# A minibinder against a MazF-family toxin from Limosilactobacillus

An arginine stands just beyond an exposed β-strand of the target, placing a positive charge at one end of a site otherwise rich in aromatic and aliphatic side chains. The target is the MazF-family toxin component of a Limosilactobacillus toxin-antitoxin system, and the binder was a 64-residue miniprotein. All structures and binding effects here were computed, and only experiments could confirm them.

Target sequence: MSKEYYCQGDVLYFDFGALEGNEIGGIRPAVVLSTNAYNKHTQSLIVLPVTTRGTNFNCYVPLYGYKNVHGRVNTAQIYSFSTDRARSLPIDHLTFEDFRRIRLKTMENIL

Starting binder: MKPDGYVRITARLIRRPRDGGEPYPLTFVFEFPVDRSDPDSPAKLRENLENARAMIEAAAARNR

This is the structural model for those sequences.
Amino acid sequence: MSKEYYCQGDVLYFDFGALEGNEIGGIRPAVVLSTNAYNKHTQSLIVLPVTTRGTNFNCYVPLYGYKNVHGRVNTAQIYSFSTDRARSLPIDHLTFEDFRRIRLKTMENIL
Amino acid sequence: MKPDGYVRITARLIRRPRDGGEPYPLTFVFEFPVDRSDPDSPAKLRENLENARAMIEAAAARNR
């Protein structure tokens, strides 16, 4: 009955598997975008990957000053997967300002 | 306990920023379990598919 409930704004290692169009599937840091209610209800997370490579596109949001995570959040790679793909407990939690920026960038792709 | 399978939807678009920035790939991946032993599974799948459709359609319209 007791399950880990990941929170909006958490950063954790997440298994993206072998995804088509993804040069490296595998395990990488990811930001939880979805609400706590969604996470609990669905046993799934909507996540955005963190990367240290590639062209610095407008959709990237850099992360500075965190204990464990470094890199850029790719707000144009929006994945909804089972929490069974989580490979760590949260390693960091985004500041309100960083999360707000990421949410706005993500929404720009949709609205 | 493993589901009977998954439905995976992948959409790949090219997002062209209105401010003239470099175009970039915009990708959605949704993975939904299918579990025939769960009587709610058809309704859950239907809801998830509708949400995925709505998000992808909005992104495609936005990318004009």
């Amino acid at each position: 009955m007791s399950k880990e409930y990941y929170c909006q704004g958490d950063v954790l290692y997440f298994d993206f598997g072998a995804l088509e169009g993804n040069e490296i599937g595998g395990i990488r840091p990811a930001v939880v975008l979805s609400t706590n209610a969604y996470n609990k209800h669905t046993q799934s997370l909507i996540v955005l990957p963190v990367t240290t490579r590639g062209t610095n596109f407008n959709c990237y949001v850099p992360l500075y000053g965190y204990k464990n995570v470094h890199g850029r959040v790719n707000t144009a790679q929006i994945y909804s997967f089972s929490t069974d793909r989580a490979r760590s407990l949260p390693i960091d939690h985004l500041t309100f300002e960083d999360f707000r920026r990421i949410r706005l960038k993500t929404m720009e792709n949709i609205l | 306990m493993k589901p009977d399978g998954y439905v995976r939807i992948t959409a790949r678009l090219i997002r062209r920023p209105r401010d003239g920035g470099e175009p970039y790939p915009l990708t959605f991946v949704f993975e939904f379990p299918v579990d025939r032993s769960d009587p709610d599974s058809p309704a859950k799948l239907r809801e998830n598919l509708e949400n995925a459709r709505a998000m992808i359609e909005a992104a495609a319209a936005r990318n004009r």

In the starting model, the binder's second strand paired with the target through backbone hydrogen bonds from T27, V29 and E31 to target A76, I78 and S80. Binder E31 also formed a salt bridge with that arginine, target R85. At the other end of the strand, binder Y24 and P25 rested on target F57, while the binder's helix covered target I110 and L111.

Each variant was built on the best design so far and compared with it. Its substitutions, all in the binder, were carried forward only if it took that design's place.

## E22Q and E31W

Predicted affinity was lower with E22Q and E31W. In a binder loop, Q22 lay against target F57 as the glutamate had. W31 kept the strand pairing and the contact with target F81, but a neutral indole could not replace the salt bridge to target R85, and binder V29 lost touch with F81. The missing charge was the likeliest cause.

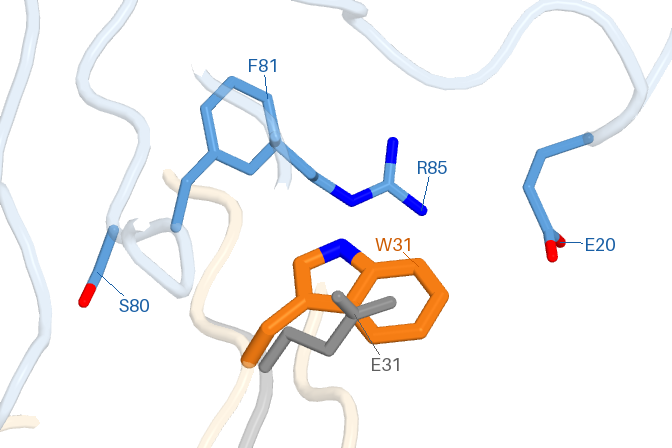
E31W near target S80, F81 and R85, with the old side chain in gray, the new one in orange and target residues in blue. Only one of the repeated predictions is pictured each time, with dashes for its possible hydrogen bonds; some don't hold up in repeat predictions, and the text doesn't count them.

## P25S and E31V

P25S with E31V was predicted to weaken binding greatly. No reliable pose emerged, so the new contacts were unknown. Both substitutions altered the pairing strand, removing the proline ring that lay on target F57 and the carboxylate that met target R85. Either loss could have mattered.

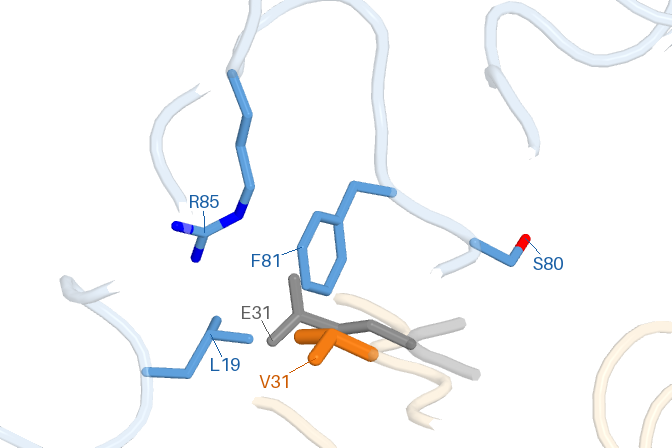
E31V with target L19, S80, F81 and R85.

## I14V and D35F

I14V and D35F together were expected to help, and this variant became the best design so far. Position 14, in the first strand, made no lasting target contact with either side chain. In a loop, F35 grazed target Q43, where the aspartate had made no stable contact. So faint a touch did not explain the gain, and neither substitution could be credited alone.

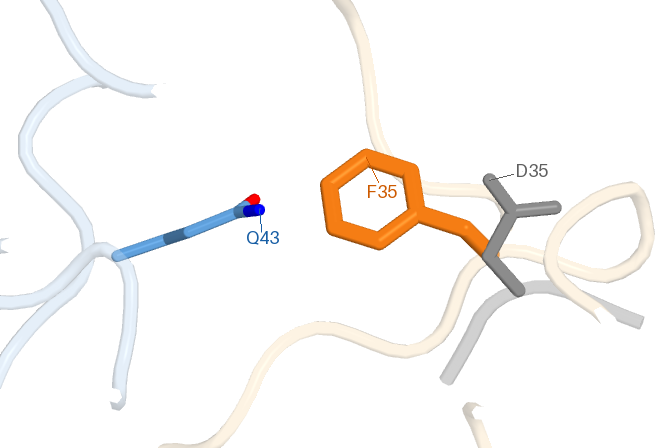
D35F beside target Q43, with the old binder laid onto the new pose.

## V29F and R62Q

The pair V29F and R62Q was computed to be strongly unfavorable. V29 had fitted against target E23, Y79 and F81, whereas F29 kept its backbone bonds but packed only on Y79, suggesting that the ring was too bulky. On the helix, Q62 still touched target L111 but lost the arginine's hydrogen bonds to the E108 and L111 backbone. New contacts from binder P3 and Y6 to target D84 did not compensate.

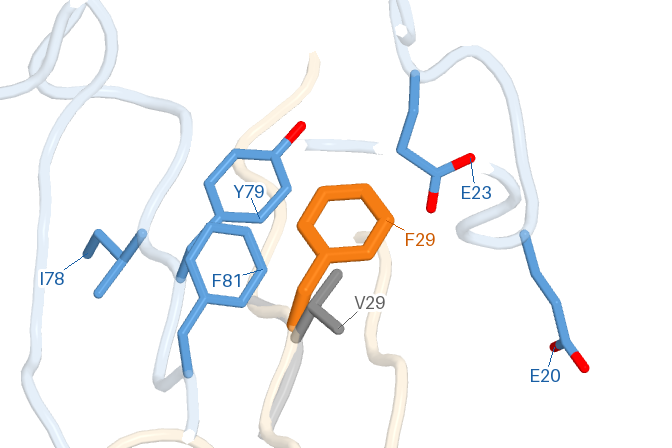
V29F among target E20, E23, I78, Y79 and F81.

## R12K and A59W

Predicted affinity fell sharply with R12K and A59W. In the first strand, K12 kept the positive charge but not the arginine's salt bridge to target E23. W59 packed against target I110, which the alanine had only brushed, while its helix neighbors M55 and R62 lost their contacts there. The large indole may have crowded them out.

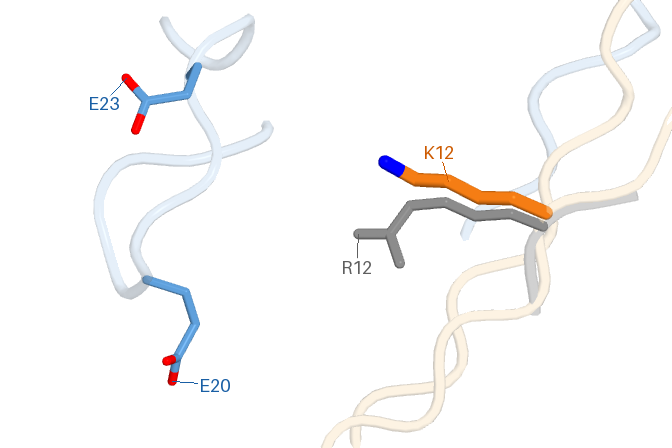
R12K near target E20 and E23.

## A58L and R62N

A58L with R62N left predicted binding about the same, and neither was kept. L58 reached target L111, whereas the alanine had only skimmed I110. N62 gave up the arginine's hydrogen bonds but formed its own to the target I110 backbone and stayed against L111. A shorter polar side chain apparently could serve here, although the leucine may have offset a loss.

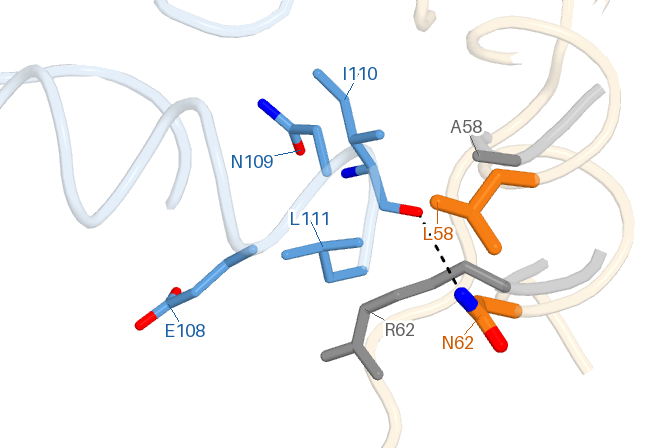
R62N and A58L beside target E108, N109, I110 and L111.

## L26W and N48T

L26W and N48T were expected to hurt badly. The complex could not be modelled with confidence. L26, on the pairing strand, had nestled against target A76 and N109, while N48 on the helix had hardly touched target T42. Too little room for tryptophan seemed the more plausible explanation.

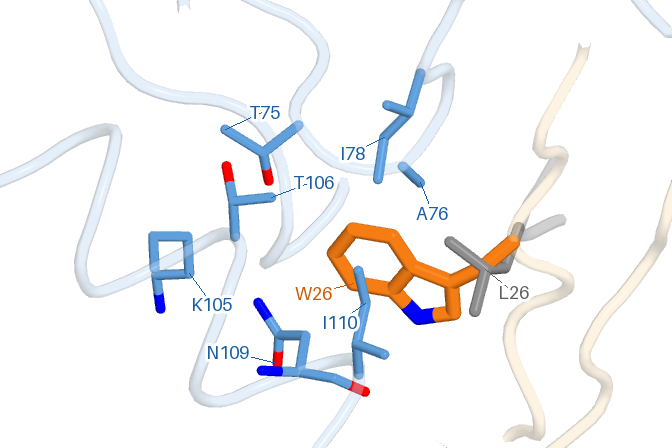
L26W among target residues including A76, I78, N109 and I110.

## F30Y and N48H

Binding was predicted to weaken with F30Y and N48H. On the strand, Y30 lay against target S80 as the phenylalanine had, and its hydroxyl found no hydrogen bond to the target. H48 made fuller contact with target T42, but binder M55 came away from target I110. The larger side chains may have shifted the helix.

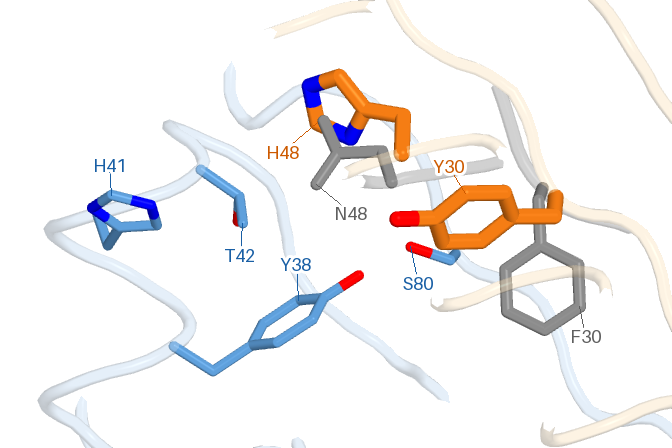
F30Y and N48H with target Y38, H41, T42 and S80.

## P25K and F35Y

The combination of P25K and F35Y was computed to be unfavorable. K25 left target F57 and only grazed A76, while Y35 lost the faint contact with target Q43. Binder T27 also lost its hydrogen bond to target Q77. A compact proline ring probably suited the aromatic surface of F57 better than a flexible, charged lysine did.

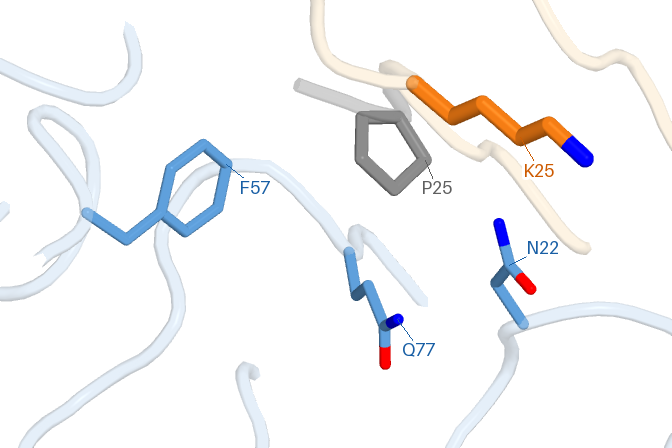
P25K near target N22, F57 and Q77.

## E47R and R62N

E47R and R62N made no clear difference to predicted affinity and were not retained. On the helix, E47 had packed against target H41 and hydrogen-bonded to it, whereas R47 scarcely reached it, so that contact appeared dispensable. N62 again found the target backbone, this time at L111, and lay against I110 and L111.

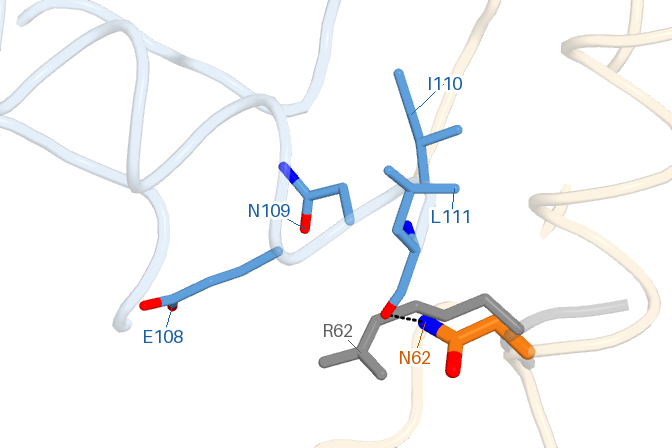
R62N with target E108, N109, I110 and L111.

## P33L and R62S

With P33L and R62S, predicted binding was essentially unchanged, and the best design so far stood. Late in the pairing strand, L33 packed against target S82, whereas the proline had only brushed S44. S62 hydrogen-bonded to the target I110 backbone and touched L111. Like asparagine, serine seemed able to anchor the helix without a positive charge.

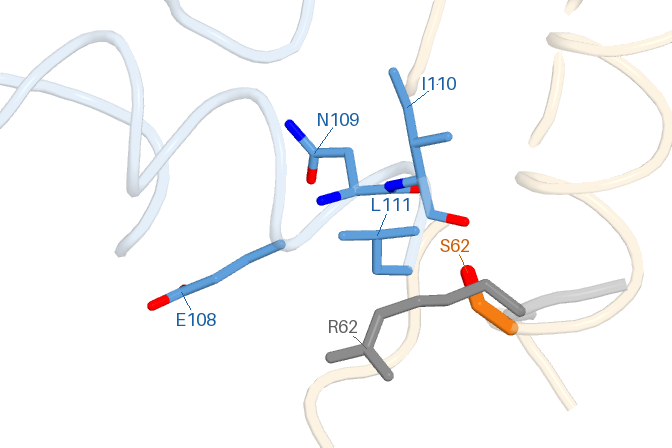
R62S with target E108, N109, I110 and L111.

## E31T and K44Q

E31T with K44Q gave a much lower predicted affinity. Position 44, on the helix, had no persistent target contact before or after. T31 preserved the strand pairing and the contact with target F81 but lost the salt bridge to R85. Binder R8 traded its proximity to R85 for a salt bridge with target E23, yet this did not rescue the variant, again suggesting that the glutamate mattered.

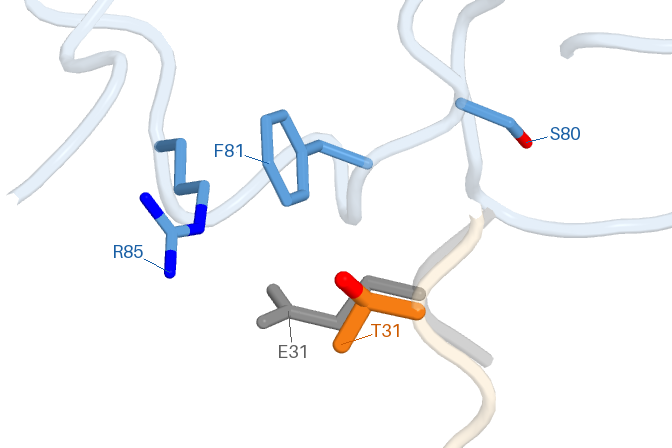
E31T beside target S80, F81 and R85.

## Y24E and F35K

Y24E and F35K were predicted to weaken binding severely. There was no trustworthy pose to inspect. On the pairing strand, Y24 had covered target F57, C59 and A76 and hydrogen-bonded to N109, while F35 had only grazed target Q43. Putting a carboxylate into the tyrosine's largely nonpolar niche was probably the costlier change.

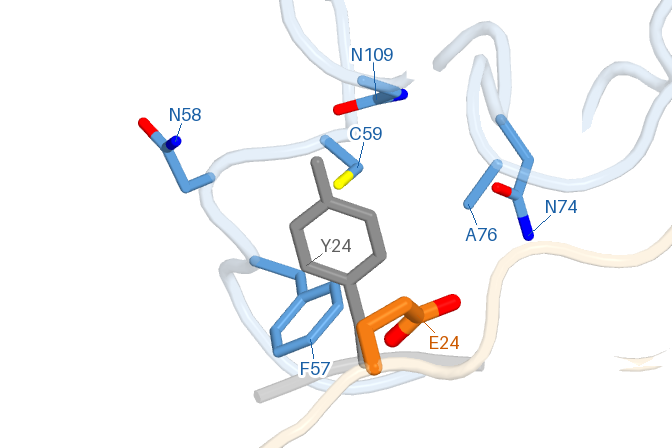
Y24E among target residues including F57, C59, A76 and N109.

## D19A and E31D

D19A and E31D were expected to hurt. The loop substitution removed only a marginal contact with target N58. D31 kept the negative charge, the backbone pairing and the contact with target F81, but no longer formed a salt bridge with R85. Aspartate is one methylene shorter than glutamate, so reach seemed to matter as well as charge.

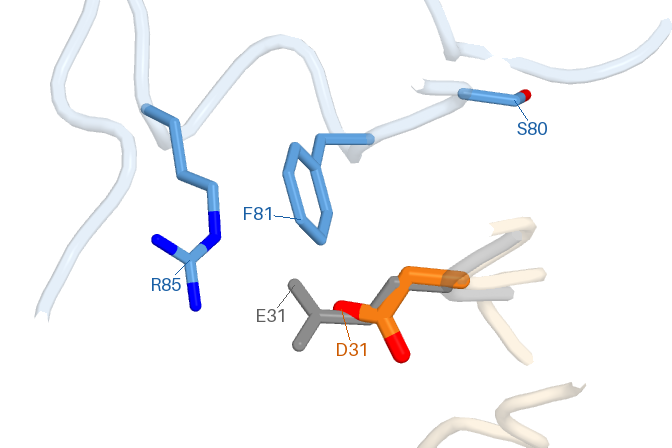
E31D beside target S80, F81 and R85.

## P17T and T27V

P17T together with T27V was computed to be highly unfavorable. The binder found no dependable pose. Loop residue P17 had barely met target N58, whereas T27 had paired with the target strand and hydrogen-bonded to Q77. Valine has threonine's shape without its hydroxyl, which may have mattered, but removing the proline could also have loosened the binder's hairpin.

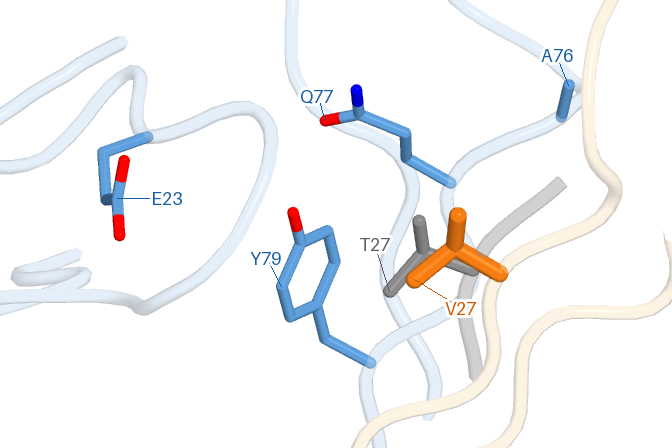
T27V with target E23, A76, Q77 and Y79.

## R15V and E22Q

Predicted affinity dropped with R15V and E22Q. Q22 once more preserved the contact with target F57. In the first strand, R15 had hydrogen-bonded to the target E108 backbone, and the short, nonpolar V15 made no lasting contact. That loss was the more visible explanation, though E22Q was never tested alone.

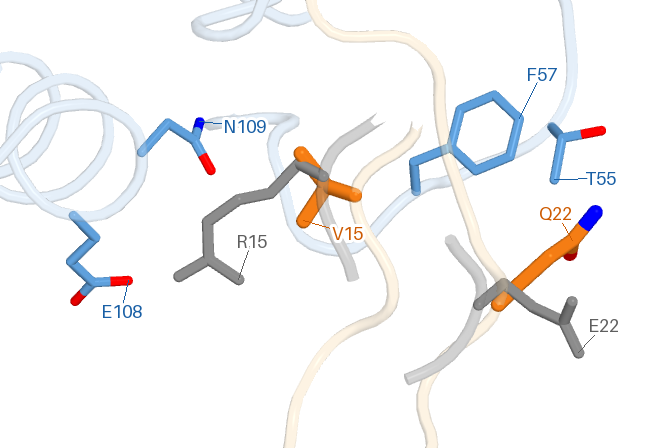
E22Q and R15V with target T55, F57, E108 and N109.

## M1R and A58Q

M1R and A58Q were predicted to strengthen binding greatly, making this the best design so far. R1 lost the methionine's faint contact with target D84. Q58 packed against target I110, which alanine had only skimmed, perhaps because glutamine can lay its methylenes on a nonpolar surface while keeping its amide in water. Elsewhere, binder F32 gained target T42, and P3 and Y6 gained D84. Those D84 contacts had also appeared with V29F and R62Q, so they were no guarantee of improvement, and neither substitution could take sole credit.

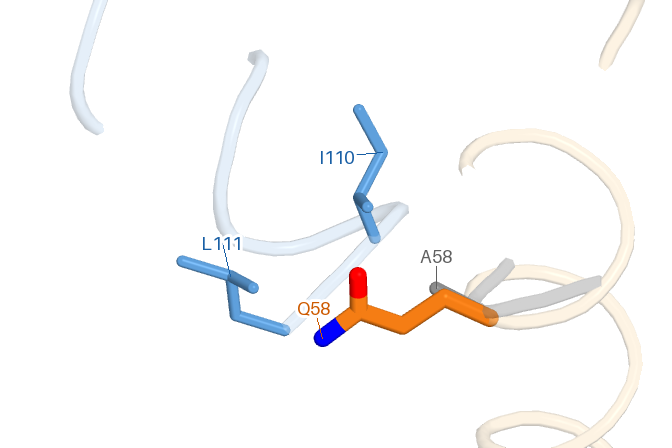
A58Q beside target I110 and L111.

## R15Y and R62L

R15Y with R62L was expected to hurt considerably. Y15 kept a hydrogen bond to the target E108 backbone and added packing against E108 and N109. L62 still covered target I110 and L111 but could not hydrogen-bond through its side chain, and binder A59 and F35 lost their contacts with target I110 and Q43. Like Q62, and unlike N62 or S62, the leucine left no bond to the target backbone, a plausible cause, although the tyrosine may have contributed.

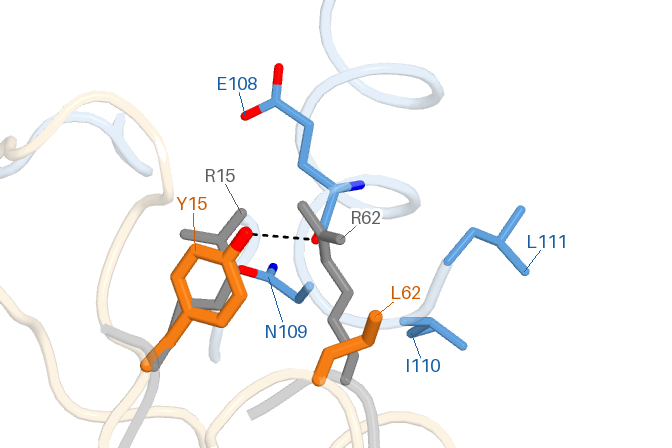
R62L and R15Y with target E108, N109, I110 and L111.

## The final design

The best design overall carried M1R, I14V, D35F and A58Q. Its predicted binding was far stronger than that of the start, and its interface was modelled with confidence.

Final binder: RKPDGYVRITARLVRRPRDGGEPYPLTFVFEFPVFRSDPDSPAKLRENLENARAMIEQAAARNR

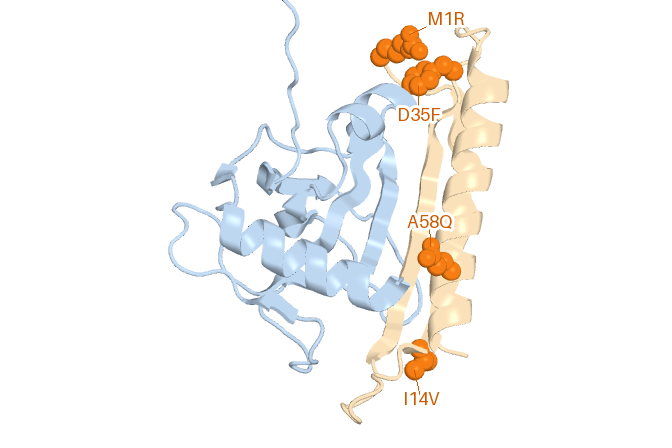
The whole final complex, with the target in pale blue, the binder in pale orange and side chains that differ from the start as orange spheres.

## What this target wants from a binder

The predictions favored a binder strand paired with target A76, I78 and S80 through positions 27, 29 and 31. The most consistent preference was glutamate at 31, acidic and long enough to reach target R85. Every variant that replaced it had lower predicted affinity.

Because substitutions came in pairs, the other preferences were less certain. Along the strand, the models favored tyrosine at 24 and proline at 25 against target F57, a medium-sized aliphatic residue at 26, threonine at 27, compact valine at 29 and phenylalanine at 30. Arginines at 12 and 15 supplied polar links to target E23 and the E108 backbone.

Over target I110 and L111, the predictions favored glutamine at 58, a small residue at 59, and a side chain at 62 that hydrogen-bonded to the target backbone, as arginine, asparagine and serine each did. Positions 33 and 47 appeared more tolerant. The changes to avoid, by these predictions, were bulky aromatics at 26, 29 or 59, charges at 24 or 25, and added packing gained at the expense of the polar anchors.